User: How can a nanobody cover a site that mixes charged, water-loving side chains with an exposed tryptophan and other nonpolar groups? The target is a bacterial PemK/MazF family toxin from a type II toxin-antitoxin system.

Target sequence: MKRGEVRWHTFKPPDKQRPVVILTRDSVIDYMDRITIAPITTTIRDIPTEVYLTPAHGVPRVSVVSLDNITTIQKHLIGRLITVLPPEKIDEIENAICFALGIDR

Starting nanobody: AVQLQASGGGFVQPGGSLRLSCAASGFTFSDDIWNWFRQAPGKEREFVSEIWYDNDRTYYADSVKGRFTISRDNSKNTVYLQMNSLRAEDTATYYCAKFEIMEEDDGFDTYWGQGTQVTVSS

The two are predicted to dock like this:
């Protein structure tokens, strides 16, 4: 498991699944019980805290990473790898995180 | 309501083959994702294989790559798991599951089938 991976998440066990992006830095993932993620959603509001993904990126449908809904989840509820996001999408996600959290330098 | 019926399990010798089937009944949305999971006694349920609504996208656990093949027949609303070169460690109850997209929850609902037992022993 690495930062920037898209994986299945069981968000209401055992019946509800959604794709999520792993945000926790690689160096601590192995030591954590909980992992910080952003959900991938088809509810698109087209706002600066959303990053577009398409099936060409390896997700099931046209969707967005929602950085307004960053959360920490139990690592054992994270399932198989779906795809690994390309560097330009990681950059967009990082910019969206800074916007969502009010981090301006 | 969707009902899933898994079948095709049995007793087989190492190196043998089995084909599992999972038939669905009831209306289902066409953008569904099918999975096979397995659970050996005393172990957690583990991912085996997945096929997306477009037949071009299939996924396999590393432990089964090259030996198992997932396929689907949309006219029969049925998913298959062809298991070749079976090993003792493949012994488990095999479950099919359907991830059905839910626009309301912005995620996927999982519908579980009844398990079918696969036993690989000499």
């Amino acid at each position: 498991m690495k930062r920037g991976e898209v994986r299945w998440h069981t968000f209401k066990p055992p019946d509800k699944q959604r794709p999520v992006v792993i945000l926790t830095r690689d160096s601590v993932i192995d030591y954590m019980d909980r992992i910080t993620i952003a959900p991938i959603t088809t509810t698109i509001r087209d706002i600066p805290t959303e990053v577009y993904l398409t099936p060409a990126h390896g997700v099931p449908r046209v969707s967005v990473v929602s950085l307004d809904n960053i959360t920490t989840i139990q690592k054992h509820l994270i399932g198989r790898l779906i795809t690994v996001l390309p560097p330009e999408k990681i950059d967009e996600i990082e910019n969206a995180i800074c916007f969502a959290l009010g981090i301006d330098r | 309501a969707v009902q899933l019926q898994a079948s095709g399990g049995g007793f087989v010798q190492p190196g043998g083959s089995l084909r599992l089937s999972c038939a669905a009944s009831g209306f289902t949305f066409s953008d569904d994702i099918w999975n096979w999971f397995r659970q050996a006694p005393g172990k957690e349920r583990e991912f085996v294989s997945e096929i997306w609504y477009d037949n071009d996208r299939t996924y396999y656990a590393d432990s089964v790559k090259g030996r198992f093949t997932i396929s689907r027949d949309n006219s029969k609303n049925t998913v298959y798991l062809q298991m070749n070169s079976l090993r003792a460690e493949d012994t488990a109850t095999y479950y099919c599951a359907k991830f059905e997209i839910m626009e309301e929850d912005d995620g996927f609902d999982t519908y579980w089938g009844q398990g079918t037992q696969v036993t690989v022993s000499s």

Reply: Burying nonpolar surface is favorable, but polar groups that lose their water need new partners. In the starting model, binder I33, W52, F99 and F108 gather around target W8 and P60, while acidic residues meet target K16, R61 and R80. Every structure and outcome here is computed, not measured. Numbering runs sequentially along each chain, without an antibody scheme, and each round is compared with the parent sequence, the best design so far.

User: What does D105R/D106N do in the binder's CDR3?

Reply: It is predicted to be deleterious. D105 forms a salt bridge with target K16, and D106 hydrogen-bonds to target T41, T42 and T43. The variant cannot be placed reliably, but trading two negative charges for a positive one plausibly suits this basic surface poorly.

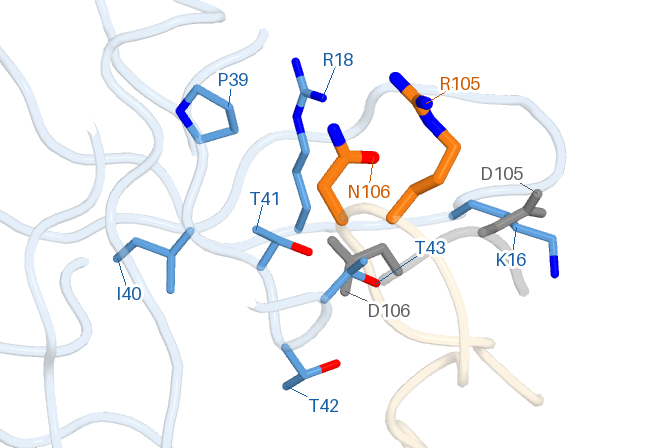
D105R/D106N is shown near target K16, R18 and T41 to T43, with old side chains gray, new ones orange and target residues blue. Dashes in these pictures mark polar contacts in a single prediction; only those that persist from model to model count as bonds in the text.

User: What about W52Y/D109H?

Reply: This pair comes out behind in the prediction. W52, in CDR2, covers target G58, V59, P60 and I82, while D109, in CDR3, pairs with target K16. The new geometry is uncertain, and either substitution could be responsible.

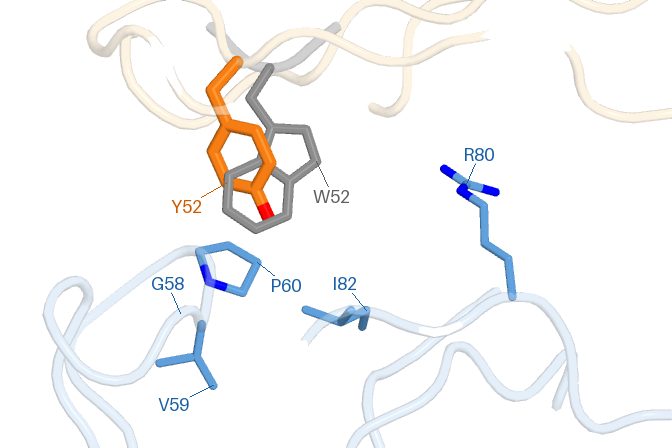
W52Y is shown with target G58, V59, P60 and I82.

User: How does M102V/F108L fare?

Reply: It is a poorer predicted binder. In the parent's CDR3, M102 lies against target K16, and F108 against target W8 and P60. Smaller side chains might fall short of those surfaces, though there is no dependable model of their contacts.

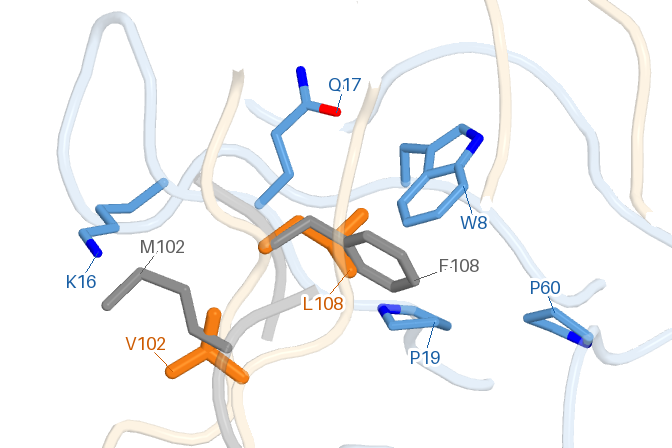
M102V/F108L appears beside target W8, K16, Q17 and P60.

User: And Y53R/T110S?

Reply: The modelled interaction gets weaker. Y53, in CDR2, hydrogen-bonds to the backbone of target P60, and T110, in CDR3, bonds to target D15 and Q17. Added positive charge or the loss of threonine's methyl could matter, but the variant's placement is too doubtful to tell.

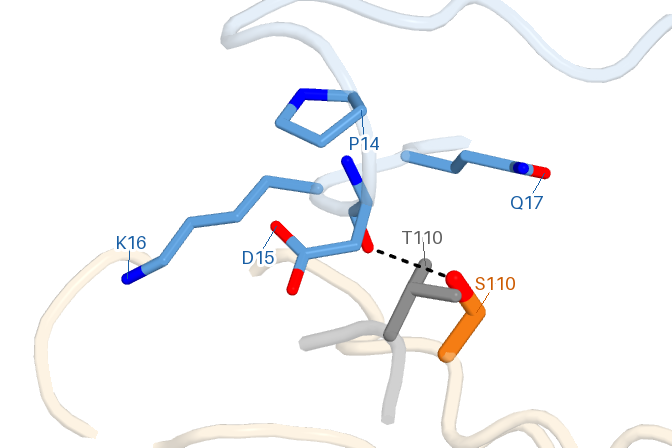
T110S is drawn with target P14 to Q17.

User: What happens with E50W/Y59D in CDR2?

Reply: It is inferior by the score, so the starting design remains the parent sequence. E50 bonds to target W8 and forms a salt bridge with target R80, against which Y59 rests. Tryptophan cannot supply that charge, a possible cause, although the new contacts are unresolved.

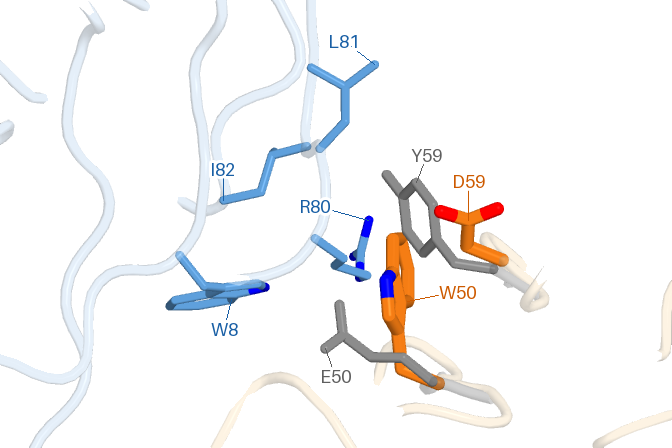
E50W/Y59D is laid onto the parent's pose near target W8, R80 and I82.

User: What does F99Y/F108Y do in CDR3?

Reply: It comes out far ahead in the prediction and becomes the parent sequence. Y99 keeps the ring's contacts with target W8 and Q17, and now also touches and hydrogen-bonds to target R80. Y108 stays against target W8, exchanging target P60 for packing with Q17 and P19. Tyrosine plausibly suits this border between nonpolar and polar surface, but the round does not separate the two substitutions.

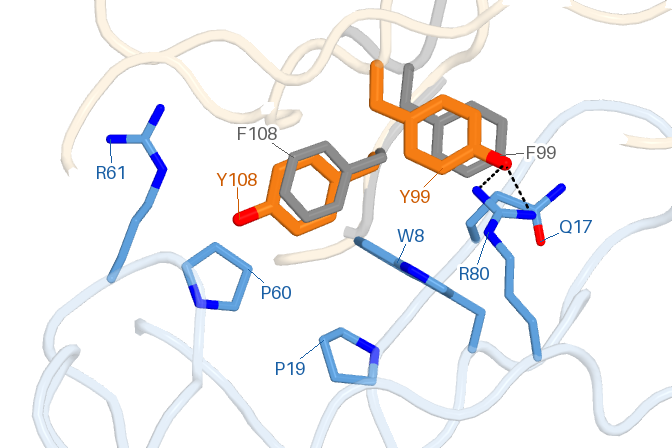
F99Y/F108Y is shown among target W8, Q17, P19, P60 and R80.

User: What about W52Y by itself?

Reply: It is predicted to be deleterious. Where tryptophan spans target G58, V59, P60 and I82, tyrosine reaches only P60. The broader indole seems to fit this patch better, even though binder R57 gains a bond to the backbone of target G58 in the variant.

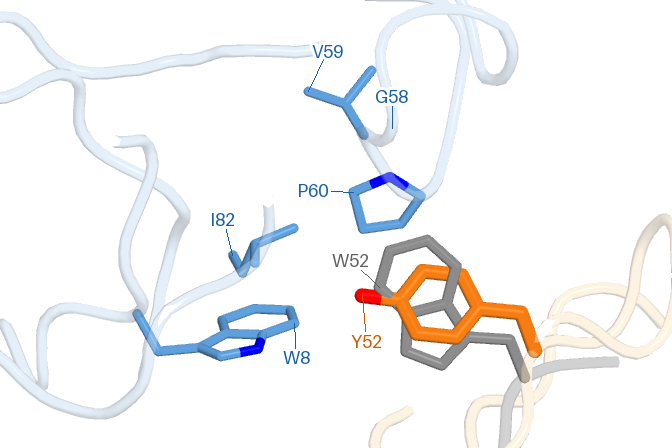
W52Y appears with target W8, G58, V59, P60 and I82.

User: How does I101F in CDR3 compare?

Reply: It is a better predicted binder and is carried forward. Both side chains contact target T42 and R61, but a flat ring may lie more favorably along arginine. Nearby contacts also shift: Y108 returns from target P19 to P60, and D106 gains a backbone bond to target R18 while losing contacts with target T43.

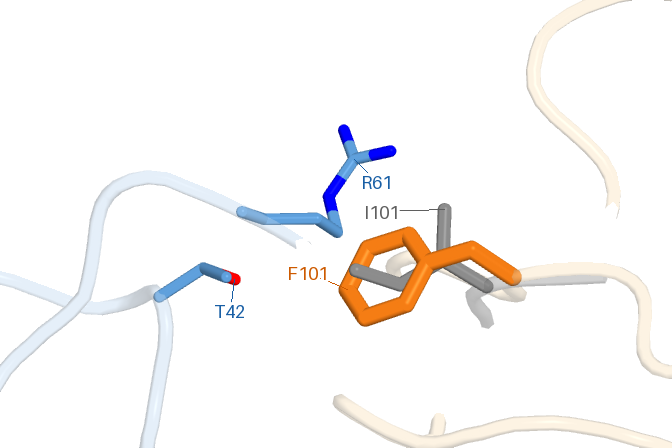
I101F is drawn beside target T42 and R61.

User: And D31Y/Y108F?

Reply: The modelled interaction gets weaker. In CDR1, D31's salt bridge with target R61 gives way to simple packing. F108 keeps the same contacts as Y108, which points toward the lost charge pair, although the missing hydroxyl cannot be excluded.

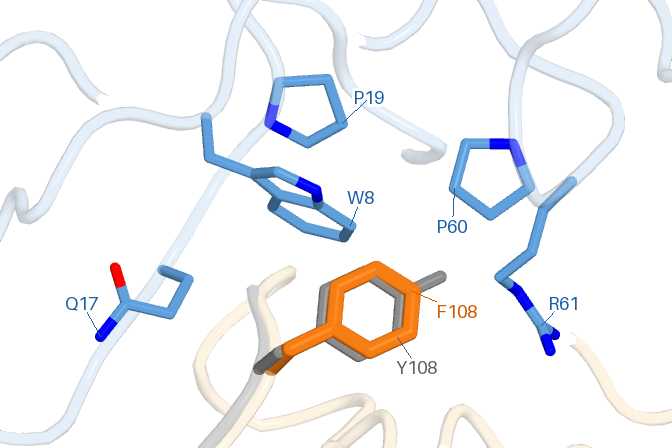
Y108F is shown near target W8, Q17 and P60.

User: What does D105E change?

Reply: It is predicted to be neutral, and the parent sequence stays. Glutamate still lies against target K16 and keeps the backbone bond to target R18, but loses the K16 salt bridge. That particular pairing seems dispensable when the negative charge remains.

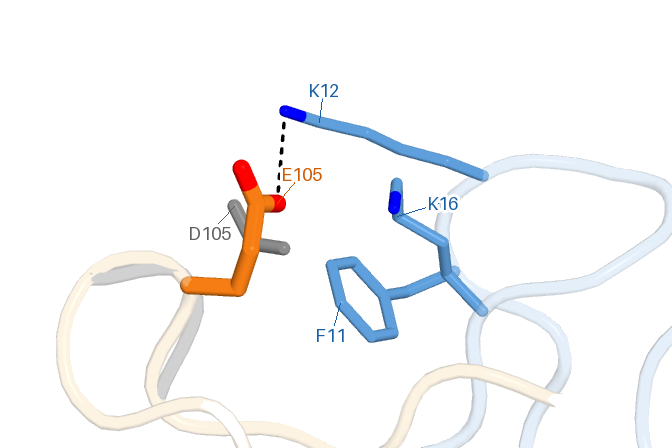
D105E appears with target F11, K12 and K16.

User: What about D106Y?

Reply: It is inferior by the score. Aspartate hydrogen-bonds to target T41 and T42, whereas tyrosine only grazes target R18, I40 and T41. A compact carboxylate probably fits the hydroxyls and backbone of this threonine stretch as a bulky ring cannot.

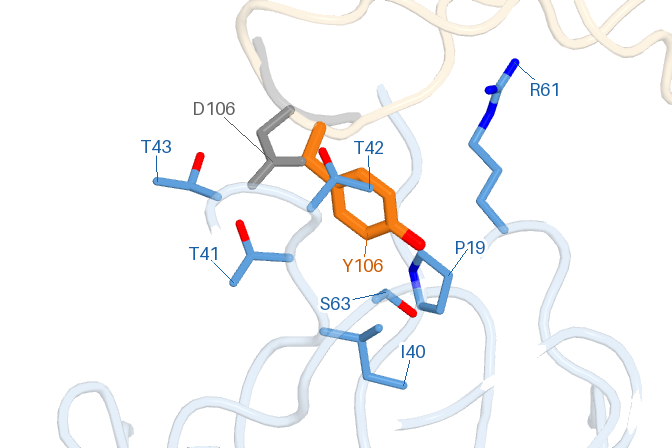
D106Y is drawn near target I40 to T43.

User: How does D31N/I33T in CDR1 fare?

Reply: It comes out far behind in the prediction. The substitutions remove the charge facing target R61 and shrink the nonpolar side chain against target W8 and P60. Both losses could contribute, but no trustworthy arrangement emerges for this variant.

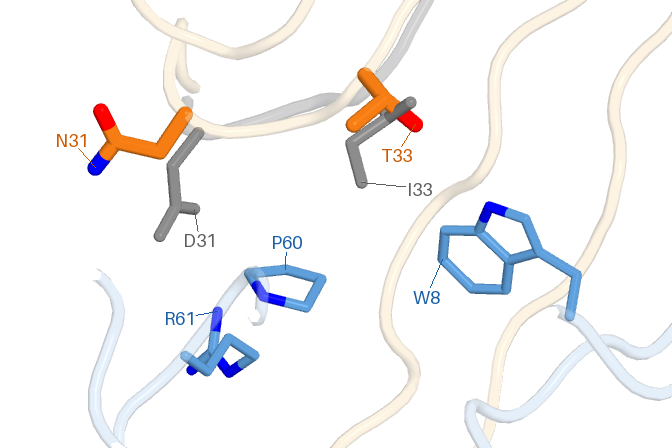
D31N/I33T is overlaid on the parent's pose beside target W8, P60 and R61.

User: What happens with M102D/D105E?

Reply: The pair is predicted to be beneficial and becomes the parent sequence. M102 has no stable target contact by this stage, whereas D102 forms a salt bridge with target K16. The bridge from binder position 105 moves from target K16 to K12. Since D105E alone is neutral, the gain probably comes from M102D, either itself or by letting the acids engage separate lysines.

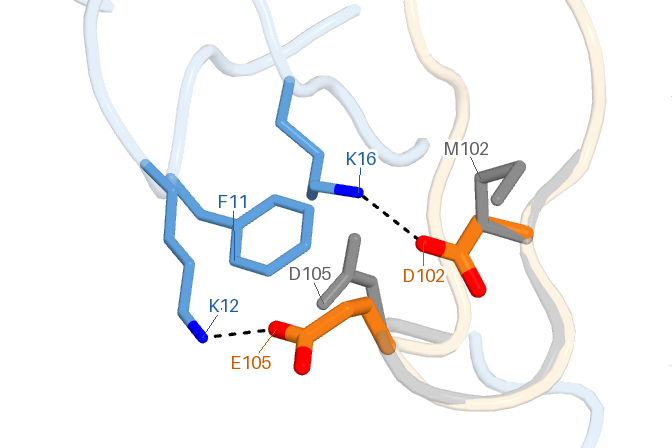
M102D/D105E is shown with target F11, K12 and K16.

User: And E50T/Y99Q?

Reply: This is a far poorer predicted binder. T50 merely brushes target R80, losing the salt bridge. Q99 retains target W8 and Q17 but gives up both packing and hydrogen bonding with R80. Stripping partners from that arginine is a likely cause, though Y59 also loses target I82, and D102 its bridge to target K16.

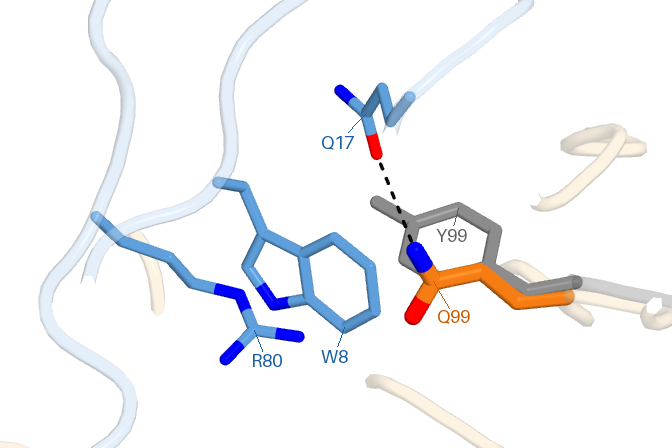
Y99Q appears beside target W8, Q17 and R80.

User: What does Y59M/T110Y do?

Reply: The modelled interaction gets much weaker. In this parent, Y59 rests on target I82 and hydrogen-bonds to its backbone, while methionine, lacking a hydroxyl, scarcely reaches it. Y110 makes a backbone bond with target D15 but loses threonine's packing and hydrogen bond there. Both fits appear looser, and their costs cannot be separated.

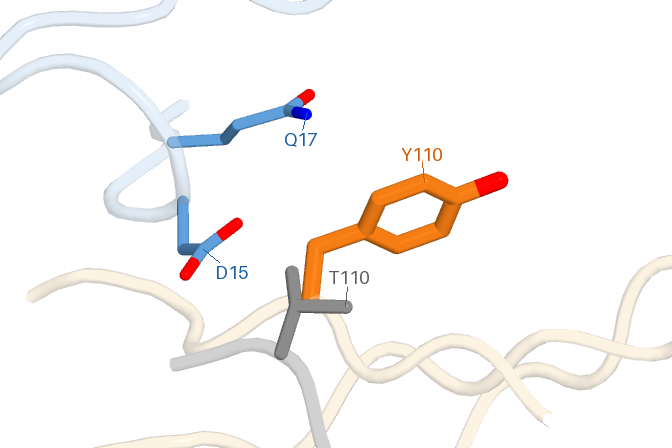
T110Y is drawn with target D15 and Q17.

User: How does F101W/G107F in CDR3 compare?

Reply: It is far inferior by the score. W101 still meets target T42 and R61, and F107 presses against target F11 and K16 where glycine hardly touches the surface. However, D102 and E105 lose their bridges to target K16 and K12, suggesting that added bulk disturbs the loop.

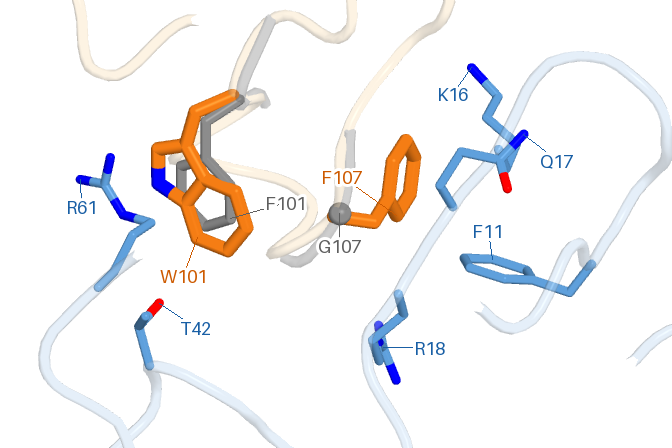
F101W/G107F is shown near target F11, K16, T42 and R61.

User: What about G107M alone?

Reply: It is predicted to be deleterious. Methionine adds contact with target F11, K16 and R18, and E105 gains a bridge to target K16, while Y99 loses its hydrogen bond to target Q17. These contacts do not clearly explain the result; glycine may permit a loop shape that side chains hinder.

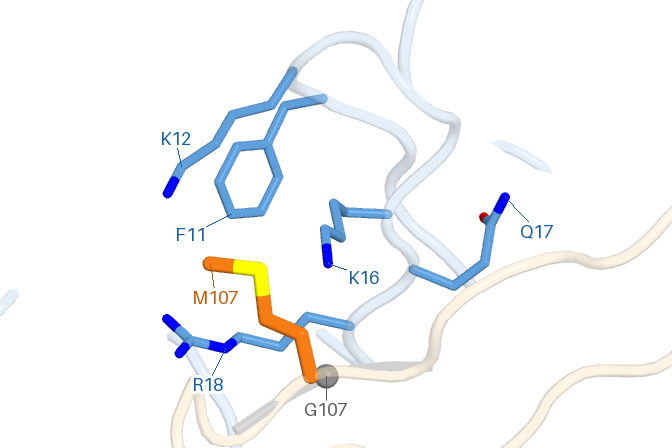
G107M appears among target F11, K12, K16, Q17 and R18.

User: Which design ranks highest overall?

Reply: The nanobody carrying F99Y/I101F/M102D/D105E/F108Y does. It is a far better predicted binder than the start, with a confidently modelled interface.

Final sequence: AVQLQASGGGFVQPGGSLRLSCAASGFTFSDDIWNWFRQAPGKEREFVSEIWYDNDRTYYADSVKGRFTISRDNSKNTVYLQMNSLRAEDTATYYCAKYEFDEEEDGYDTYWGQGTQVTVSS

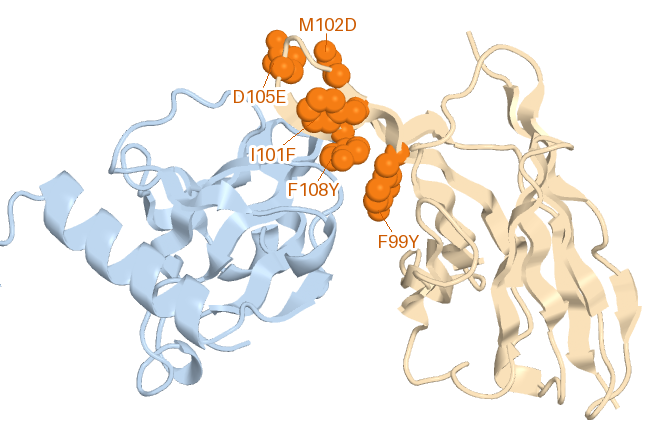
The whole final complex shows the target in pale blue and the binder in pale orange, with side chains that differ from the start as orange spheres.

User: What does this target want from a binder?

Reply: The predictions favor an aromatic center ringed by acids. Binder W52 supplies a broad ring for the patch around target P60, with I33, Y99 and Y108 around target W8 and F101 against target R61. Hydroxyl groups suit the polar borders, where Y99 meets target R80, Y59 the backbone of target I82, and T110 that of target D15.

Acids are favored opposite the basic residues: D31 for target R61, E50 for target R80, D102 and D109 for target K16, and E105 for target K12. Binder D106 suits the target's threonine stretch. The predictions argue against removing these acids, shrinking W52, or placing bulky side chains at binder positions 106 and 107, with less certainty about any position changed only as part of a pair.